# Designing a minibinder against RuvC

RuvC is a bacterial endonuclease that cuts Holliday junctions in DNA, and our target is the version from Candidatus Kinetoplastibacterium. The site is an exposed β-strand edge, flanked by helices and loops.

Target sequence: MRVIGIDPGLRRTGFGIIDQNGQSVRYITSGTIIVPTNIPLAERLKVIFDNLNQVIEETNPLVAAMEIIFMNTNPATTLLLGQARGAALCAIANNDIKVYEYTALQIKKAVVGTGRAAKNQVQMMVQRLLSLNGLPSPDSADALSCALCHSNINQFRKITNNSQYKDINDKDKTIKNGRLI

Starting binder, 64 residues: MKILIMLLTDDYSYLSRRNGGRYYFKKHDNNIVLEYDEDTDEITIFSYEDFLDSIDDDDDDDDI

Folding the sequences together gives this model.
Amino acid sequence: MRVIGIDPGLRRTGFGIIDQNGQSVRYITSGTIIVPTNIPLAERLKVIFDNLNQVIEETNPLVAAMEIIFMNTNPATTLLLGQARGAALCAIANNDIKVYEYTALQIKKAVVGTGRAAKNQVQMMVQRLLSLNGLPSPDSADALSCALCHSNINQFRKITNNSQYKDINDKDKTIKNGRLI
Amino acid sequence: MKILIMLLTDDYSYLSRRNGGRYYFKKHDNNIVLEYDEDTDEITIFSYEDFLDSIDDDDDDDDI
């Protein structure tokens, strides 16, 4: 099963693709979309959509994984991130791919084993988990972390499904510091 | 590796190679450049205008 992780941003959008086969994961590709800052917002969103759509078409992932966005004390920054996220979600939906969302805490615990991790610890652990030849960029590492988080939870889900399991992405999950509308 | 095969069979044309094992490909019709770094297996997608600007900087680095 192929999973794409996406780390949306209006300046840089990261992506990472892995294959999950049972308990094993295999690196496929990762990288960064550089979004021009000197063009109108609509065109910047189109850059994100067009390039993610192409990555999805070329790699053919079955599912997508992303971090849950929270409203914080800086509403302007949250709005801008939401716009980049919207463009990414449109590319995913254009290819009929289901998206799974995870908290930053879930992602860091799945990748590093603790919810408190420096950015370079995430990059190093992603490199180790996927046996990468070099340290991934911060943006691609964050995207790969989403995909690894999904694979970890999905693997647990399949193990417990022979007896019973519950997915944290199952409906009606309430977010404490933000609101799902 | 698998991305490189896709680049050869899709609407990309080889542009150049830089020191450090970085390969550059241009997509037809979109003015998009794909950089492949063979050391990390990662790709970077950016505009052809940014690629042309980077050539001018490299030419100023005394290889000429």
């Amino acid at each position: 099963m192929r999973v794409i992780g996406i780390d949306p941003g209006l300046r840089r959008t990261g992506f990472g693709i892995i294959d999950q086969n049972g308990q094993s994961v295999r690196y496929i590709t990762s990288g960064t979309i550089i979004v021009p800052t000197n063009i109108p917002l609509a065109e910047r969103l189109k850059v994100i959509f067009d390039n993610l759509n192409q990555v999805i078409e070329e790699t053919n992932p079955l599912v997508a994984a992303m971090e849950i966005i929270f409203m914080n004390t800086n509403p302007a920054t949250t709005l801008l991130l939401g716009q980049a996220r919207g463009a990414a979600l449109c590319a995913i939906a254009n290819n009929d791919i289901k998206v799974y969302e995870y908290t930053a805490l879930q992602i860091k615990k799945a990748v590093v084993g603790t919810g408190r991790a420096a950015k370079n610890q995430v990059q190093m652990m992603v490199q180790r988990l996927l046996s990468l030849n070099g340290l991934p960029s911060p943006d691609s590492a964050d995207a790969l972390s989403c995909a690894l988080c999904h694979s970890n939870i999905n693997q647990f889900r399949k193990i417990t499904n022979n007896s019973q399991y519950k997915d944290i992405n199952d409906k009606d999950k309430t977010i404490k510091n933000g609101r799902l509308i | 590796m698998k991305i490189l095969i896709m680049l050869l069979t899709d609407d990309y044309s080889y542009l150049s190679r830089r020191n450090g094992g970085r390969y550059y490909f241009k997509k037809h019709d979109n003015n998009i450049v794909l950089e492949y770094d063979e050391d990390t297996d990662e790709i970077t997608i950016f505009s052809y205008e940014d690629f042309l600007d980077s050539i001018d900087d490299d030419d100023d680095d005394d290889d000429i």

All structures and binding effects here are computed from models of the complex, and none is measured.

Initially, Ile43 and Ile45 in the binder's fourth strand pair through backbone hydrogen bonds with target Ser30, Thr32 and Ile34. Each candidate is made from, and compared with, the best design so far, called the reference.

## The first helix and the loop before the pairing strand

The first candidate carries D39I, replacing a binder loop aspartate that grazes target Asn133 and Gly134. Put simply, D39I is predicted to make the binder stick more tightly, and this becomes the reference. Ile39 remains peripheral, but in the binder's first helix Leu4 now meets target Ile28 and Thr29, Leu8 meets target Glu58, and Ile3 leaves Thr29. The benefit may therefore be indirect.

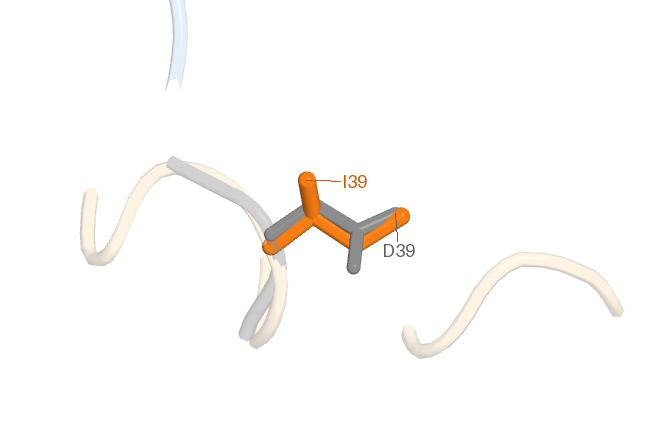
D39I, with no target residue near enough to draw; close-ups show old side chains in gray, new ones in orange and target residues in blue. Each close-up shows one of several predicted models, with close polar atoms joined by dashes; some don't hold up in repeat predictions, and the text doesn't count them.

K2L replaces a first-helix lysine that has no lasting target contact. In the model, K2L appears detrimental to binding and is dropped. Leu2 nestles against target Ile28, Thr29 and Thr59, and binder Met6 reaches Glu58, but Leu4 and Leu8 lose their packing. The new contacts may not repay those displaced.

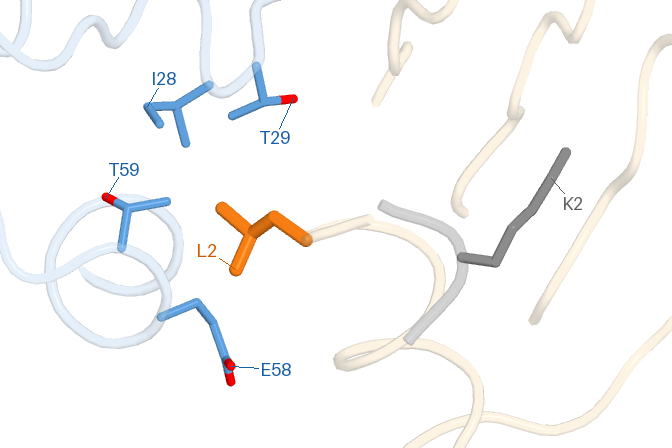
K2L, with the old binder laid onto the new pose, beside target Ile28, Thr29, Glu58 and Thr59.

## The pairing strand and its neighbours

The next candidate combines H28N and D29G, in a loop off the interface, with I43V and F46M. Binder Ile43 rests on target Phe15, and Phe46 on target Ile34. Its predicted affinity is lower than that of the reference, which stands. Val43 keeps the backbone pairing but loses Phe15. Binder Lys26 gains a hydrogen bond to target Gln54, while binder Leu4 and Asp41 lose their holds on Ile28 and Tyr27. Thinner packing may contribute, though no substitution is isolated.

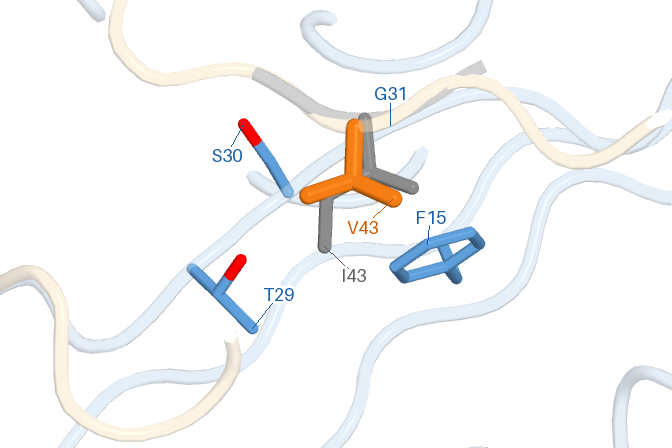
I43V beside target Phe15, Thr29, Ser30 and Gly31.

Now consider L8H, Y12L, T40M and F46L. Binder Leu8 lies against target Glu58 and Phe46 against Ile34; Tyr12 brushes target Gln54, and Thr40 brushes target Tyr27 and Gly134. The set is predicted to make the binder stick far less tightly, and is discarded. No reliable bound arrangement emerges, so contacts cannot identify the cause.

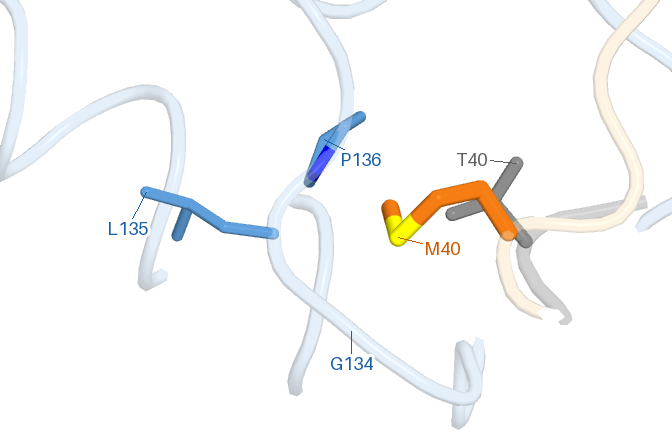
T40M beside target Gly134, Leu135 and Pro136.

K2L, I43V and F46M return, joined by L34W in the third strand. Binder Lys2 and Leu34 have no stable partners, while Ile43 and Phe46 cover target Phe15 and Ile34. The combination appears beneficial to modelled binding, and all four substitutions carry forward. Binder Trp34 now lies on target Gln54 and Val55. Val43 and Met46 preserve their predecessors' contacts, Leu2 is marginal, and Ile45 gains target Phe15. Binder Ile3 and Met6 take over from Leu4 and Leu8 on target Thr29 and Glu58. Tryptophan is the likeliest contributor, since its broad ring reaches a helix that leucine does not, but it is not tested alone.

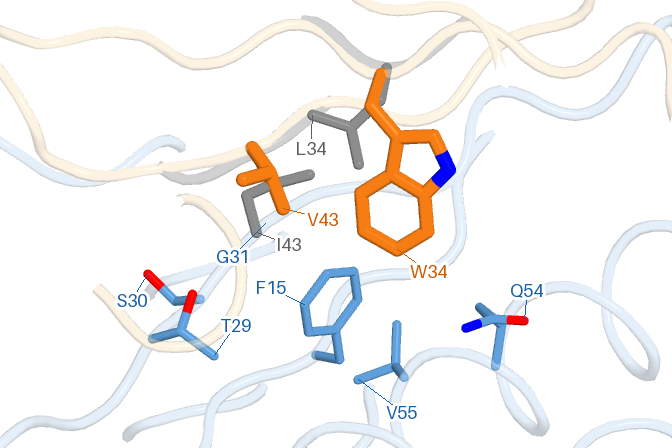
I43V and L34W with target Phe15, Thr29, Ser30, Gly31, Gln54 and Val55.

Another candidate carries I3Y, I39L, V43I and I45K. Binder Ile3 sits on target Thr29, Ile39 skims Asn133 and Gly134, and Val43 touches Phe15. Binder Ile45 fits against target Phe15, Ile33 and Asn51. Computed affinity is far lower than that of the reference, which stays. The model cannot place this binder with confidence. Burying lysine's charge in the largely nonpolar seat of Ile45 is a plausible cause, although the other substitutions may contribute.

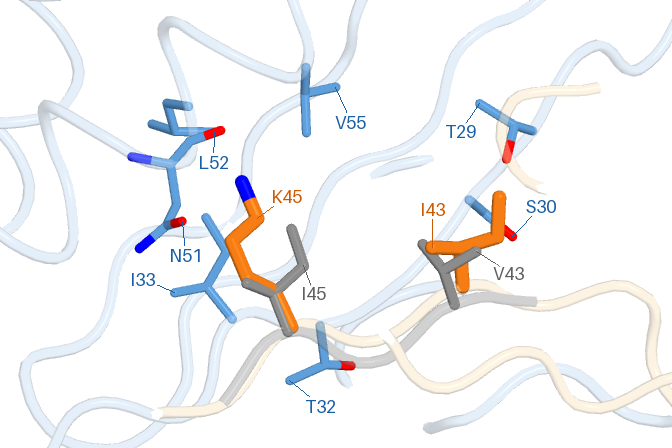
I45K and V43I, laid onto the earlier design's pose, with target residues including Thr32, Ile33, Asn51 and Val55.

## The outer positions and the central strand

R17K, K26R, I32V and F51Y are all conservative. Of the old residues, only Ile32 even grazes the target, at Asn51. Together they are predicted to tighten binding, giving a new reference. Val32 still grazes Asn51 and the others remain out of contact, while binder Thr40 and Val43 lose packing on target Gly134 and Phe15. These contacts do not explain the gain.

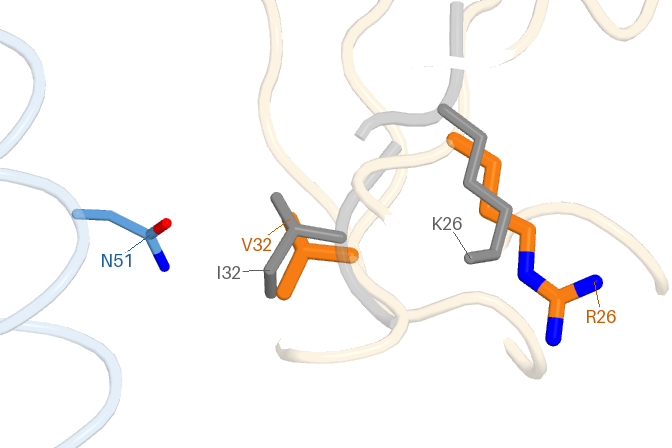
I32V and K26R, with target Asn51.

D53E lengthens an acidic side chain in the binder's second helix, away from the target. It appears inconsequential for predicted binding and is not kept. Glu53 retains the charge and likewise finds no partner.

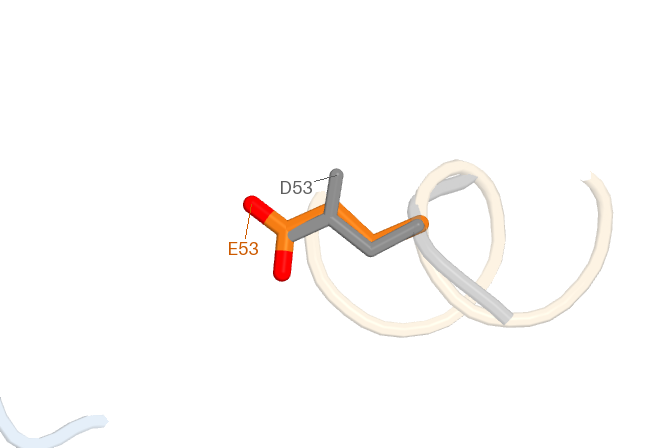
D53E, with no target residue near enough to draw.

V43I alone alters a binder residue whose backbone pairs with target Ser30 and Thr32. Seemingly, its modelled affinity is about the same as the reference's, so valine stays. Ile43 regains target Phe15 and binder Ile3 reaches Thr59, while binder Glu42 loses packing on Ser30. Both β-branched residues suit a strand, and the shared backbone bonds probably matter more than the extra carbon.

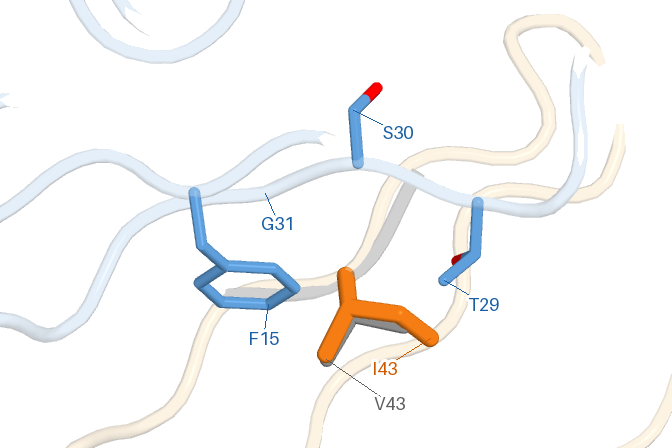
V43I beside target Phe15, Thr29, Ser30 and Gly31.

## The polar contacts

Take Y12E, K27S, E42L and D50N together. Binder Glu42 hydrogen-bonds to target Ser30, Ser140 and the backbone of Ser137, and leans on Pro136. Binder Lys27 bonds to target Gln54, while Tyr12 and Asp50 only skim Gln54 and Ile34. This candidate is expected to stick far less tightly and is set aside. It has no dependable pose. Leucine's side chain cannot hydrogen-bond and serine lacks lysine's reach, so lost polar anchoring is a reasonable inference.

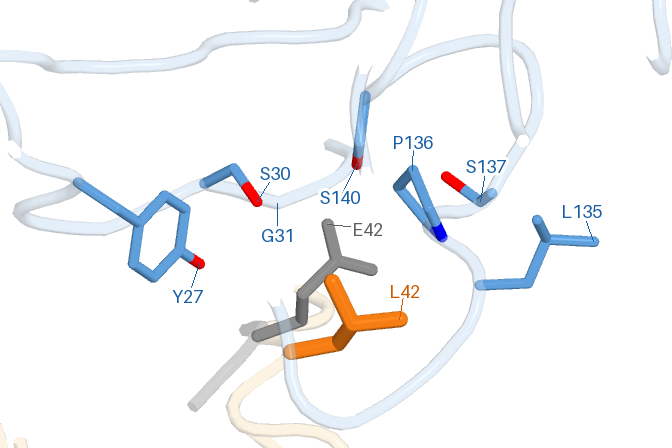
E42L among target residues including Tyr27, Ser30, Pro136, Ser137 and Ser140.

L2V, D41Y, E42Q and E49N also involve the Glu42 network. Binder Leu2 lightly touches target Arg2, Ile28 and Glu58; Asp41 skirts target Tyr27, Thr29 and Ser30; Glu49 has no partner. The set appears detrimental to computed binding and is not adopted. Tyr41 packs against and hydrogen-bonds to Tyr27, and Val43 regains Phe15. Gln42 keeps the Ser30 and Ser140 bonds and adds Tyr27, but loses the Ser137 backbone. Charged glutamate may suit that backbone better, although E42Q is not isolated.

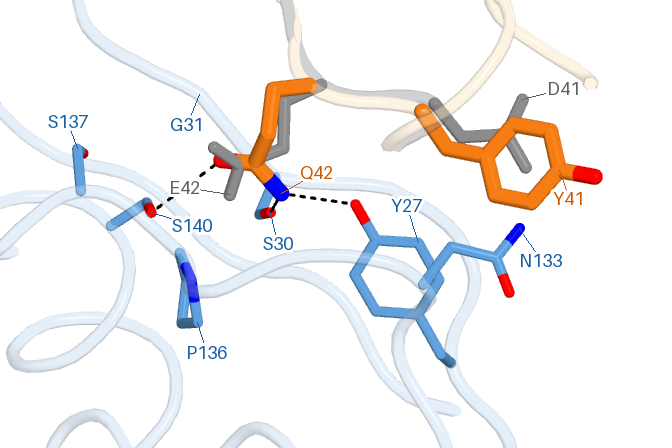
E42Q and D41Y with target residues including Tyr27, Ser30, Pro136, Ser137 and Ser140.

## The target helix and the rim of the site

The next substitutions are L4I, M6D, V32D and V43I. Binder Leu4 is free, Met6 lies on target Gln54 and Glu58, Val32 grazes Asn51, and Val43 pairs with the target strand. Predicted affinity falls far below that of the reference, which is retained. Asp32 gains a hydrogen bond to Asn51 and Ile43 reaches Phe15, but Asp6 sits beside the equally negative Glu58. Repulsion is a likely cause, perhaps compounded by the cost of stripping water from the aspartates.

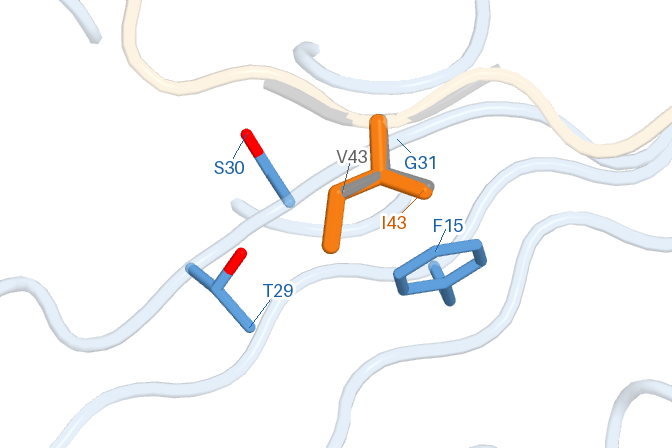
V43I in this combination, with target Phe15, Thr29, Ser30 and Gly31.

Y14F and N19G, both off the interface, come with W34L and V43I. Binder Trp34 covers target Gln54 and Val55, and Val43 makes its backbone bonds. Put simply, the modelled binder sticks far less tightly, and the reference stands. Leu34 makes no lasting contact, and binder Ile3 and Met6 lose Glu58 and Gln54, respectively. Since V43I alone is neutral, losing the tryptophan is the leading explanation, though glycine could also loosen the fold.

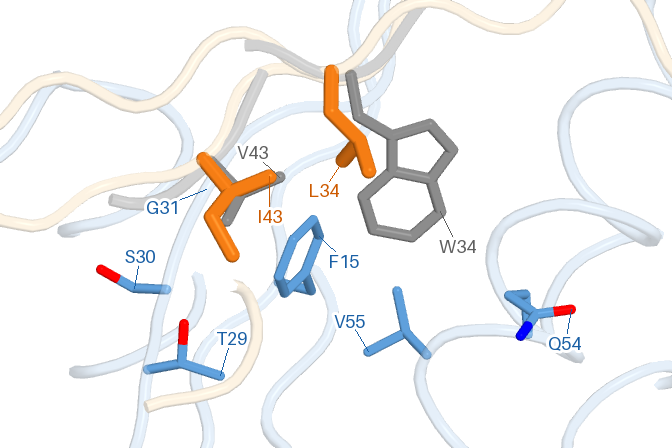
V43I and W34L with target Phe15, Thr29, Ser30, Gly31, Gln54 and Val55.

In L2D, N30T, D57E and I64V, binder Leu2 brushes target Arg2, Ile28 and Glu58, Asn30 brushes Asn51, and the others are free. The set appears inconsequential for predicted binding and is not kept. Asp2 only grazes Arg2 and Glu58, Thr30 is out of contact, and Val43 regains Phe15. An acid is perhaps tolerated here because it stays at the margin.

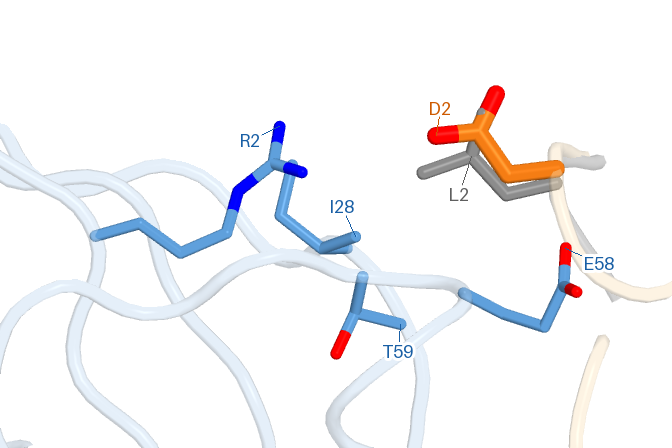
L2D beside target Arg2, Ile28, Glu58 and Thr59.

Now take I5A, F25Y, N30T and T44V. Binder Ile5 and Phe25 are off the interface, Asn30 skims target Asn51, and Thr44 rests on target Ile34. Computed affinity is higher than the reference's, and all four are kept. Of the new residues only Val44 meets the target, still at Ile34; Val43 regains Phe15 and Trp34 loses Val55. Exchanging a hydroxyl for a methyl plausibly suits the nonpolar Ile34, but credit cannot be assigned to one substitution.

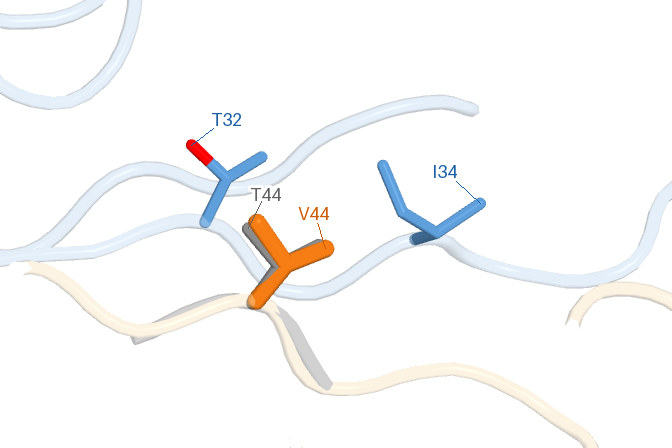
T44V beside target Thr32 and Ile34.

## What the target wants

This last candidate is the best overall, with a confidently modelled interface and far better predicted binding than the start.

Final sequence: MLILAMLLTDDYSYLSKRNGGRYYYRKHDTNVVWEYDEITDEVVIMSYEDYLDSIDDDDDDDDI

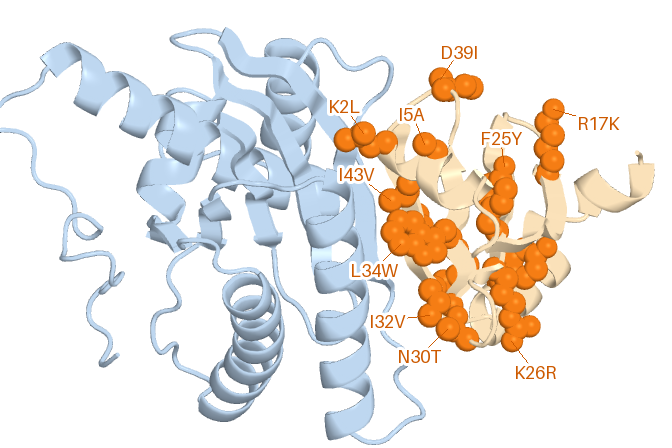
The final complex, with the target pale blue, the binder pale orange and side chains that differ from the start as orange spheres.

The predictions favor a binder strand paired with target Ser30, Thr32 and Ile34 and carrying nonpolar side chains: valine or isoleucine at 43 by target Phe15, Ile45 against Phe15 and Ile33, and Val44 and Met46 on Ile34. They favor polar anchors too, with binder Glu42 among target Ser30, Ser137 and Ser140, and binder Lys27 reaching Gln54. Over the target helix at Gln54 and Glu58, they favor a large aromatic at binder position 34, supported by nonpolar Ile3 and Met6.

The things to avoid, all inferred from combined substitutions, are a charge at binder position 45, an acid at 6, a smaller residue at 34 and the loss of glutamate at 42.